Antibody design against a HicB family antitoxin

The target is a toxin-antitoxin system HicB family antitoxin from Enterobacterales.

Target sequence (residues unprefixed): MAKKPLKLSPVTPRPLEVTTTDHQTGETKPIQIRINPLLHREIKIAATEQGKTITAFLLECYQFWSRMNK

Starting Fv (heavy chain H: and light chain L:, each numbered sequentially): VH: QVQLVQSGAEVKKPGSSVKVSCKASGYISSADPINWVRQAPGQGLEWIGQILPLFDIINYNAKFQGRVTITVDKSTTTAYMELSSLRSEDTAVYFCAGAIIIIGAAVMDYWGQGTTVTVSS VL: DIQMTQSPSSLSASVGDRVTITCKASQDIDKYLAWYQQKPGKAPKFLIYYADNLGWGVPDRFSGSGSGTDFTLTISSLQPEDFATYFCQQIYSGPLTFGQGTKLEIK

Predicted starting complex, target first:
């Protein structure tokens, strides 16, 4: 199948894996938020479009925010 | 197929404001930051700011803070950049660009055609 | 703010030449660097992200390398359509900043 990009392909040739290993403990803790249903759907759609879990997507958004806000 | 189509050229007097629009012709993800970049005649590229529509996160270059407002209207898939208190050195081509986030950083992937803004007496 | 300095400011080369353009960051930006091509009267075109990853549809004669502060864009065999101005951009932190550009003229 021809793979001429039609608009965007955010996926790099190198797989983007979110590594959440805590060097110090290996422990994970949950973060839970309640948001309006439209935003919940938008987040789920965006993560799915990028082939990511919601966790991986949100962590990448946090990394983006952190870079822009030091 | 996404195209960003910008509003037409503007001629402005010093002290006035300009508002440039940037409309998507198809689907774009609300997770794609929309950036504004300008280029003065014969000069390089200068980043003005960006908006991440999903979370309404807006970042400005401090050089423009206080004079620039970036917005998006999700219902019309149109981003706007308004620059006030115009000076002759604001004469430039103004581009919008949609970014994709790769490895936690934004790369400007698809660009509008540019809008020429001329500020003269 | 992270300043990006390109060299040379301009160069002339012949079709088939190997061309190298450098970009230096004022601080360590890891590999958070992108390259863009801009032809006269046009918007920039994305070429390379994360220092050395080729954008989709970009010819493989383009390559990038480097990390930290020193970065290189190479065109292995210059083609007539490669006449353009090339910009590096740090994507490490805000405000996002570009190099001043390198104008490539084909002789």
């Amino acid at each position: 199948m021809a793979k001429k990009p039609l608009k965007l392909s955010p996926v790099t040739p190198r797989p983007l894996e979110v590594t959440t290993t805590d060097h110090q403990t290996g422990e994970t803790k949950p973060i839970q938020i309640r948001i309006n249903p439209l935003l919940h759907r938008e987040i789920k759609i965006a993560a799915t479009e990028q082939g990511k879990t919601i966790t991986a997507f949100l962590l990448e958004c946090y990394q983006f925010w952190s870079r822009m806000n030091k | 197929q996404v195209q960003l189509v910008q509003s037409g050229a503007e001629v402005k007097k010093p002290g006035s404001s300009v508002k440039v629009s940037c409309k998507a012709s198809g689907y774009i993800s609300s997770a794609d930051p929309i950036n504004w970049v300008r280029q003065a005649p014969g000069q390089g590229l200068e980043w003005i700011g960006q908006i991440l529509p999903l979370f309404d996160i807006i970042n400005y270059n401090a050089k423009f803070q206080g004079r620039v407002t970036i917005t998006v209207d999700k219902s019309t898939t149109t981003a706007y950049m308004e620059l006030s208190s115009l000076r002759s050195e604001d004469t430039a081509v103004y581009f919008c660009a949609g970014a994709i986030i790769i490895i936690g950083a934004a790369v400007m992937d698809y660009w509008g055609q540019g809008t020429t803004v001329t500020v003269s007496s | 703010d992270i300043q990006m300095t390109q060299s040379p400011s301009s160069l002339s080369a012949s079709v088939g030449d190997r061309v190298t353009i450098t970009c230096k960051a004022s601080q360590d930006i890891d590999k958070y660097l992108a390259w863009y091509q801009q032809k006269p009267g046009k918007a920039p075109k994305f070429l390379i992200y994360y220092a050395d990853n080729l954008g989709w549809g970009v010819p493989d004669r383009f390559s990038g390398s480097g990390s930290g502060t020193d970065f290189t864009l190479t065109i292995s065999s210059l083609q007539p359509e490669d006449f353009a101005t090339y910009f590096c951009q740090q994507i490490y932190s805000g405000p996002l900043t570009f190099g001043q550009g390198t104008k490539l003229e084909i002789k």

All structures and outcomes here are computed, so each verdict reflects a predicted interface score and no measured affinity.

1. H:L54I in CDR-H2 and L:Y92E in CDR-L3 gave a design superior to the start by the score. H:I54 packed against E42, I43 and F57, as leucine had. In a shifted pose, L:E92 exchanged the tyrosine's backbone hydrogen bond to R67 for a salt bridge with K70. Charge pairing may have helped, though neither mutation was tested alone. This design became the template.

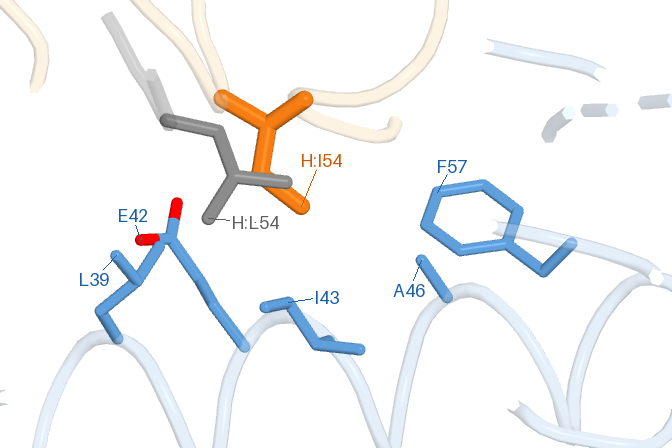
H:L54I among L39, E42, I43, A46 and F57, with the old side chain gray, the new one orange and target residues blue. Each close-up shows one of several predicted models, with close polar atoms joined by dashes; the discussion ignores those that don't recur across predictions.

2. H:Y27W in CDR-H1, with H:F55L and H:I57W in CDR-H2, was inferior to the template. The pose moved, and H:W27 touched K3 and E49 but lacked the tyrosine's hydrogen bond to E49. The smaller H:L55 kept C61 while losing I43 and L58. H:W57 added C61 to its W65 contact, apparently too little compensation.

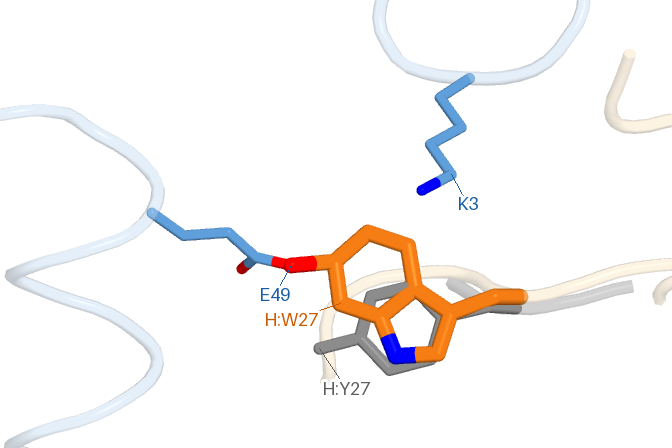
H:Y27W near K3 and E49, with the old binder overlaid on the new pose.

3. Combining H:N59L in CDR-H2 with framework mutation L:Y49I proved far inferior. Leucine lay against M68 as asparagine had, while L:I49 lost a faint contact with P15. These small local changes explain little. However, the pose shifted, separating H:Q50 from M68 and H:L52 from F64, and breaking the H:I103 backbone hydrogen bond to E60.

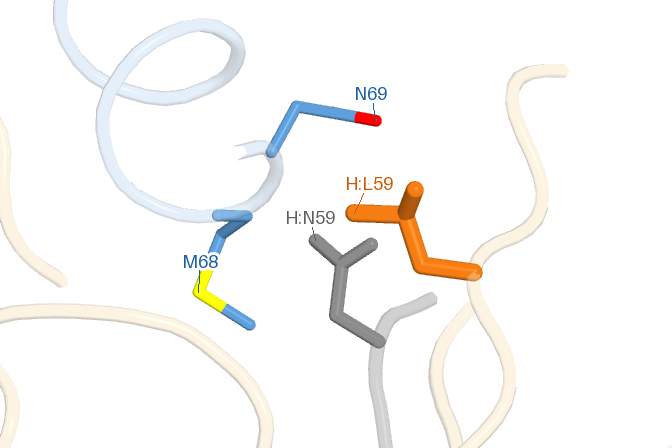
H:N59L beside M68 and N69.

4. The score ranked L:Y49R in the framework plus L:L96E in CDR-L3 inferior. L:R49 found no stable partner, and L:E96 traded packing on M68 for a salt bridge with R67. In the altered pose CDR-H2 gained contacts with C61 and F64, but H:I101 left E60 and F64, and H:Q50 left M68. A new charge pair may be poor payment for lost nonpolar packing.

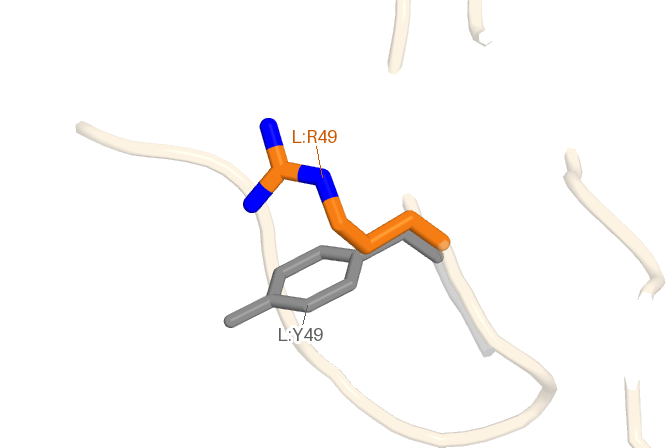
L:Y49R, with the old binder overlaid on the new pose and no target residue near enough to draw.

5. H:L52F in CDR-H2, H:I103G in CDR-H3 and the reversion L:E92Y left the score about level, and the template was retained. With the pose shifted, the larger H:F52 reached C61 as well as F64. H:G103 kept the hydrogen bond to E60, which uses only its backbone. L:Y92 gave up the K70 salt bridge and regained its backbone bond to R67, so gains and losses may have cancelled.

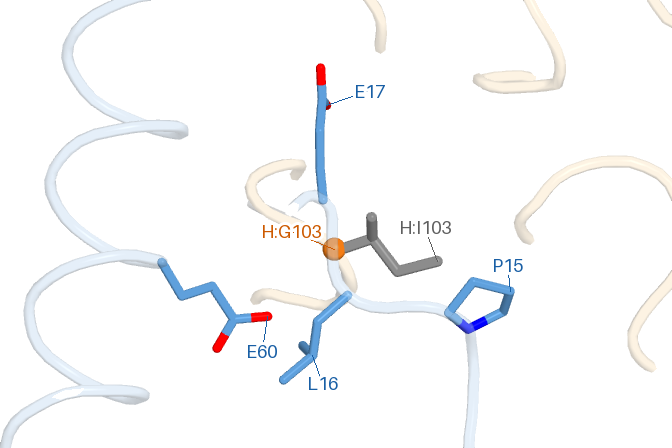
H:I103G near P15, L16, E17 and E60, with the old binder overlaid on the new pose.

6. H:L52F, now with H:Y110L in CDR-H3 and L:E92D, was superior. The pose moved, and H:F52 again spanned C61 and F64. H:L110 grazed R14, where tyrosine had made no lasting contact. Whereas glutamate had paired only with K70, the shorter L:D92 formed salt bridges and backbone hydrogen bonds with both R67 and K70, a plausible source of the gain. All three mutations entered the template.

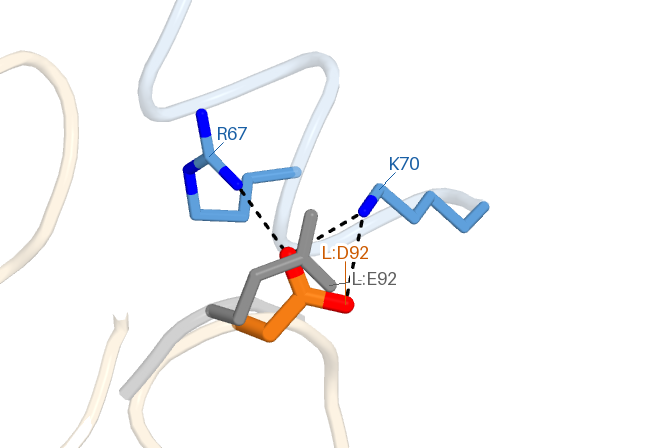
L:E92D beside R67 and K70.

7. Introducing H:N59W with the CDR-H3 mutations H:I103N and H:A106F produced an inferior design. H:W59 extended from M68 to F64 and W65 and hydrogen-bonded to N69. H:N103 kept the backbone bond to E60 but lost T20, and H:F106 contacted only F64, as alanine had. H:Q50 lost F64 and M68, and L:D92 its backbone bond to K70. Two added aromatics may have crowded the space around F64.

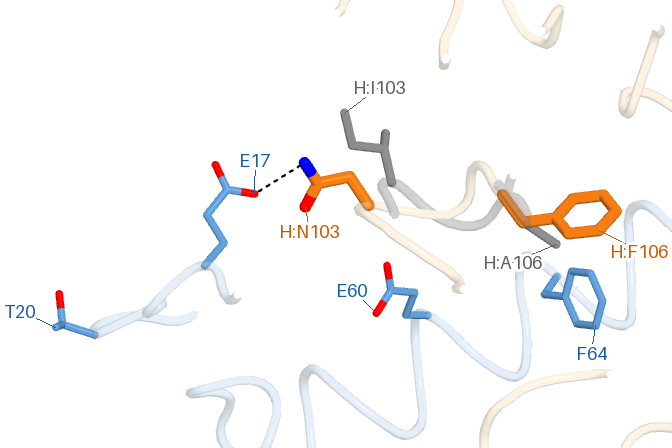
H:I103N and H:A106F with E17, T20, E60 and F64.

8. The reversion H:I54L, paired with H:A105G in CDR-H3, was far inferior. Leucine added L39 to the existing contacts, while glycine lost alanine's slight touch on F64 and R67. New contacts appeared with L6, L8 and K52, but framework residue H:K74 lost its salt bridge with E42, and H:I103 and H:G104 their backbone bonds to E60. The extra glycine may have loosened the loop.

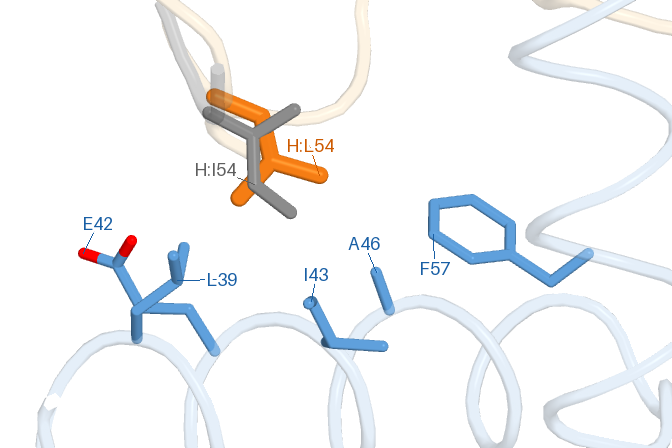
H:I54L among L39, E42, I43, A46 and F57.

9. H:S30R in CDR-H1, together with L:S93T and L:G94A in CDR-L3, scored as far inferior. Locally each looked reasonable: H:R30 replaced a hydrogen bond to E42 with a salt bridge, L:T93 added a hydrogen bond to K70, and L:A94 packed more closely on M68. Yet the H:K74 bridge to E42 and the H:G104 bond to E60 disappeared. Arginine may simply have displaced the lysine from their shared partner.

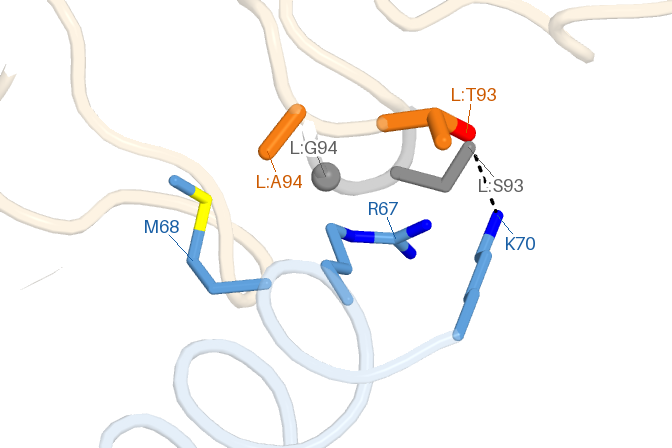
L:S93T and L:G94A near R67, M68 and K70.

10. With H:A105K and L:L96T, the design was far inferior. Previously H:A105 had brushed F64 and R67, and L:L96 had rested against M68. No reliable pose emerged, so the new contacts are unknown. A long cationic side chain near R67 could be repelled, and threonine offers M68 less nonpolar surface.

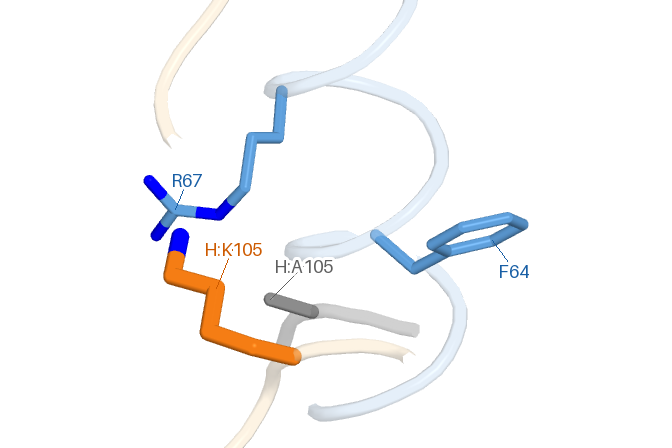
H:A105K near F64 and R67, with the variant superimposed on the template's pose.

11. H:A99E in CDR-H3 and L:S93Q likewise gave a far inferior score. In the template, H:A99 made a backbone hydrogen bond to R14 and L:S93 lay against K70. Both replacements were larger and may not have fitted, but the modelled complex was too uncertain to show a cause.

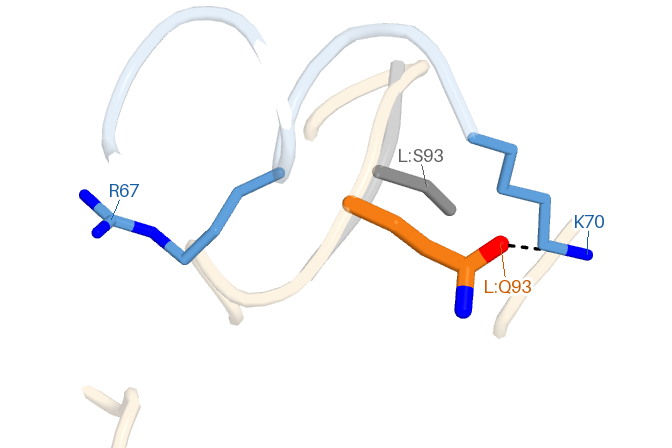
L:S93Q near R67 and K70.

12. Pairing H:S30G with H:I54L was far inferior by the score. Glycine could not keep the serine's hydrogen bond to E42, and leucine again added L39. The H:Y27–E49 hydrogen bond, H:Q50–M68 packing and H:K74–E42 salt bridge were lost. Both designs that restored H:L54 fared badly, suggesting that β-branched isoleucine fits better, although each carried a second mutation.

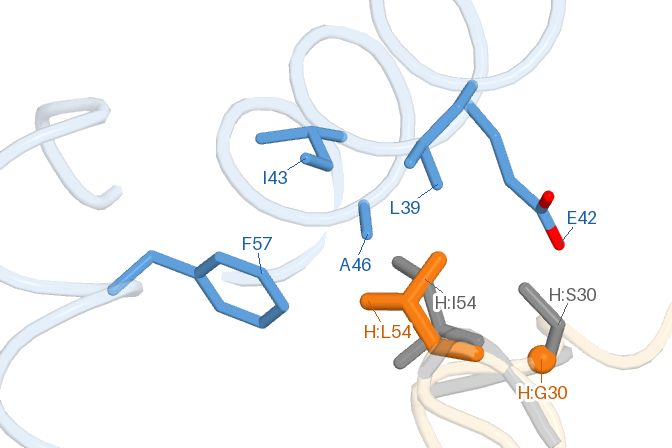
H:I54L and H:S30G with L39, E42, I43, A46 and F57.

13. H:F55I and the CDR-H3 mutation H:I100Y yielded a far inferior design. H:Y100 reached beyond R14 to P15 and Q50, but H:I55 held only C61, where phenylalanine had also covered L39 and I43. As in design 2, an aliphatic replacement lost I43, suggesting that the ring is needed to span this hydrophobic patch.

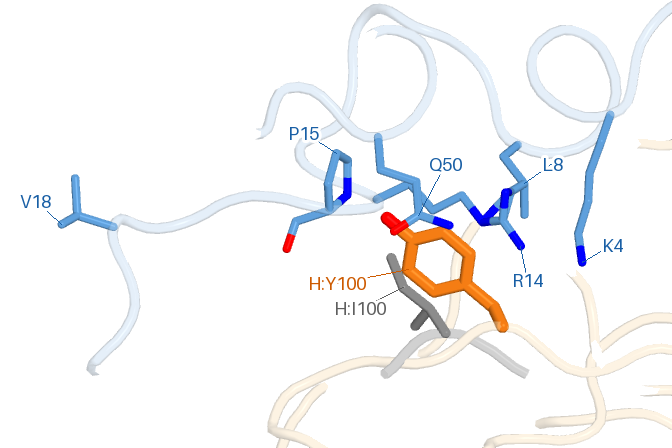
H:I100Y among K4, L8, R14, P15, V18 and Q50.

14. H:D109P in CDR-H3, with L:I91L and L:D92I in CDR-L3, came out far inferior and could not be placed confidently on the target. L:I91 had only skimmed R67, but H:D109 had formed a salt bridge with R14, and L:D92 with R67 and K70. Removing both charges is a likely cause, and proline may also have distorted CDR-H3.

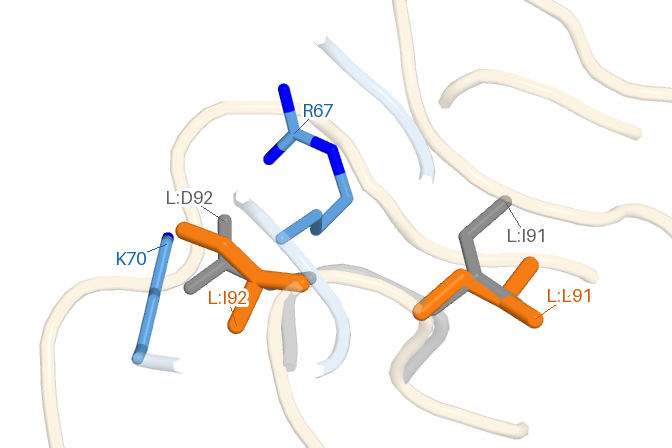
L:D92I and L:I91L near R67 and K70, with the variant superimposed on the template's pose.

15. H:D109E plus L:L96F was about equal to the template, which stayed in place. H:E109 lost the R14 salt bridge, while L:F96 kept M68 and added R67. The pose shifted, bringing H:A105 against R67 but parting H:Q50 from M68 and L:S93 from K70. The R14 bridge thus seemed dispensable, at least with this added packing.

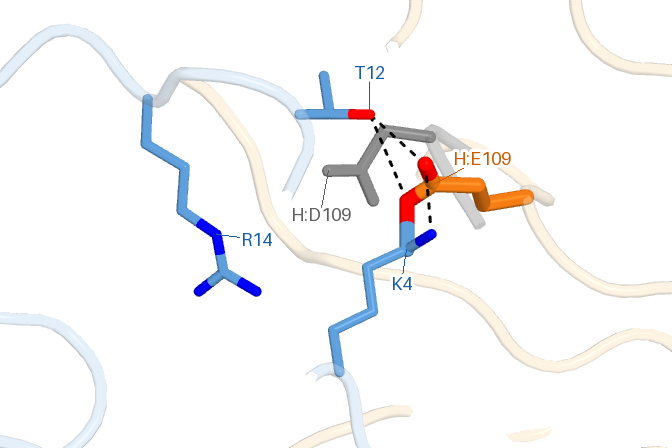
H:D109E near K4, T12 and R14.

16. The score for H:I102T in CDR-H3 with L:D92E was far inferior, and no trustworthy pose was found. H:I102 had packed against V18, and L:D92 had engaged R67 and K70. Because glutamate had served at this position in an earlier template, the polar H:T102 is suspect, though the effects cannot be separated.

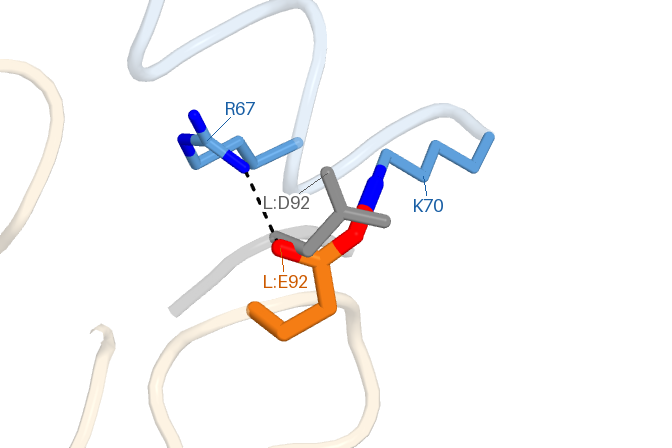
L:D92E near R67 and K70.

17. H:G98L and H:G104E in CDR-H3, combined with L:D92P, were far inferior, again leaving the binding mode unresolved. H:G98 had lain lightly against R14, while H:G104 had made backbone hydrogen bonds to E60 and R67. Glutamate there would put negative charge near E60, and L:P92 would remove the acid serving R67 and K70. Either could be damaging.

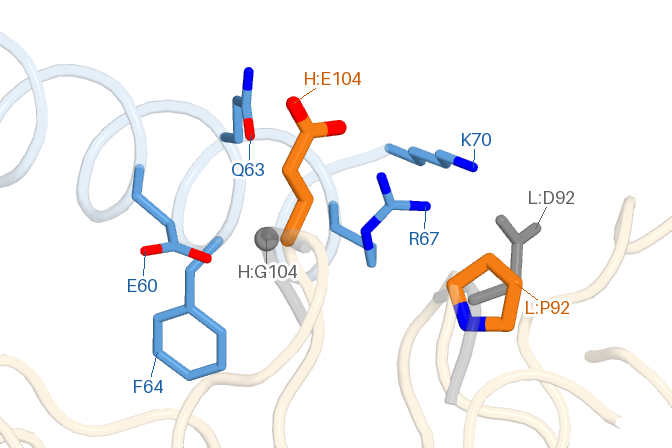
H:G104E and L:D92P near E60, Q63, F64, R67 and K70, with the variant superimposed on the template's pose.

18. H:N59W with H:I100T was superior and became the template. Where asparagine had touched only M68, tryptophan again covered F64, W65 and M68 and hydrogen-bonded to N69. H:T100 exchanged packing on R14 for a hydrogen bond to K4. In the shifted pose, H:D109 also paired with K4, and L:W56 in CDR-L2 met K4 and P5. H:Q50–M68 packing and the L:D92 backbone bond to K70 were lost. The contrast with design 7 suggests that the value of H:W59 depended on its accompanying mutations.

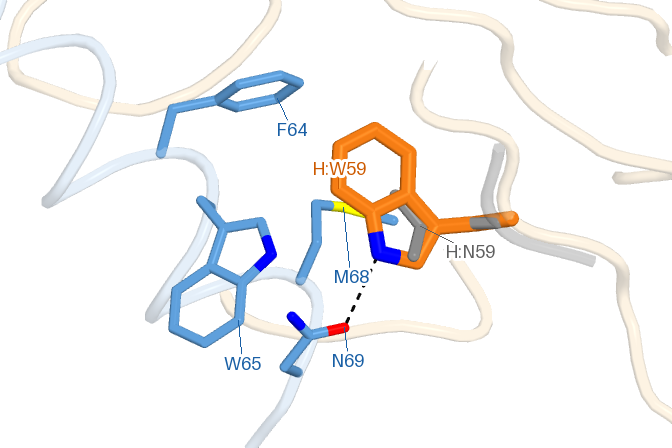
H:N59W against F64, W65, M68 and N69.

Design 18 was the best overall, far superior to the start by the score and with a confidently predicted interface. It carried H:L52F, H:L54I, H:N59W, H:I100T, H:Y110L and L:Y92D.

Final sequence: VH: QVQLVQSGAEVKKPGSSVKVSCKASGYISSADPINWVRQAPGQGLEWIGQIFPIFDIIWYNAKFQGRVTITVDKSTTTAYMELSSLRSEDTAVYFCAGATIIIGAAVMDLWGQGTTVTVSS VL: DIQMTQSPSSLSASVGDRVTITCKASQDIDKYLAWYQQKPGKAPKFLIYYADNLGWGVPDRFSGSGSGTDFTLTISSLQPEDFATYFCQQIDSGPLTFGQGTKLEIK

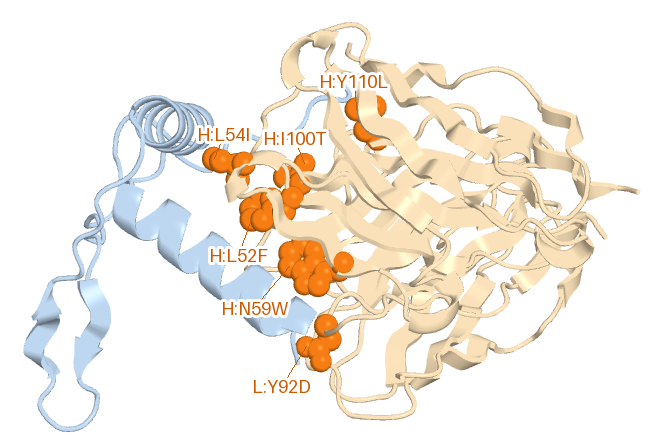
The final complex, with the target pale blue, the binder pale orange and side chains differing from the start as orange spheres.

What the predictions favored on this target was broad nonpolar cover of the helical surface formed by I43, F57, C61, F64, W65 and M68. Aromatics at H:52, H:55 and H:59 supplied much of it, supported by isoleucines at H:54, H:57 and H:101 and a hydrophobic side chain at L:96. Since mutations were always tested in combination, these individual preferences remain inferences.

Around that surface, the predictions favored matched polar partners: aspartate at L:92 for R67 and K70, lysine at H:74 for E42, and tyrosine at H:27 for E49. In the final pose, H:T100, H:D32 and H:D109 engaged K4. The backbone of H:103 and H:104 held E60, with glycine and alanine retained at H:104 and H:105.

The changes to avoid, by the same predictions, were an aliphatic residue at H:55, leucine at H:54, replacement of H:S30, bulky or charged residues at H:104 to H:106, and a polar residue at L:96. New contacts generally failed to pay off when established ones to E42 or E60 were lost.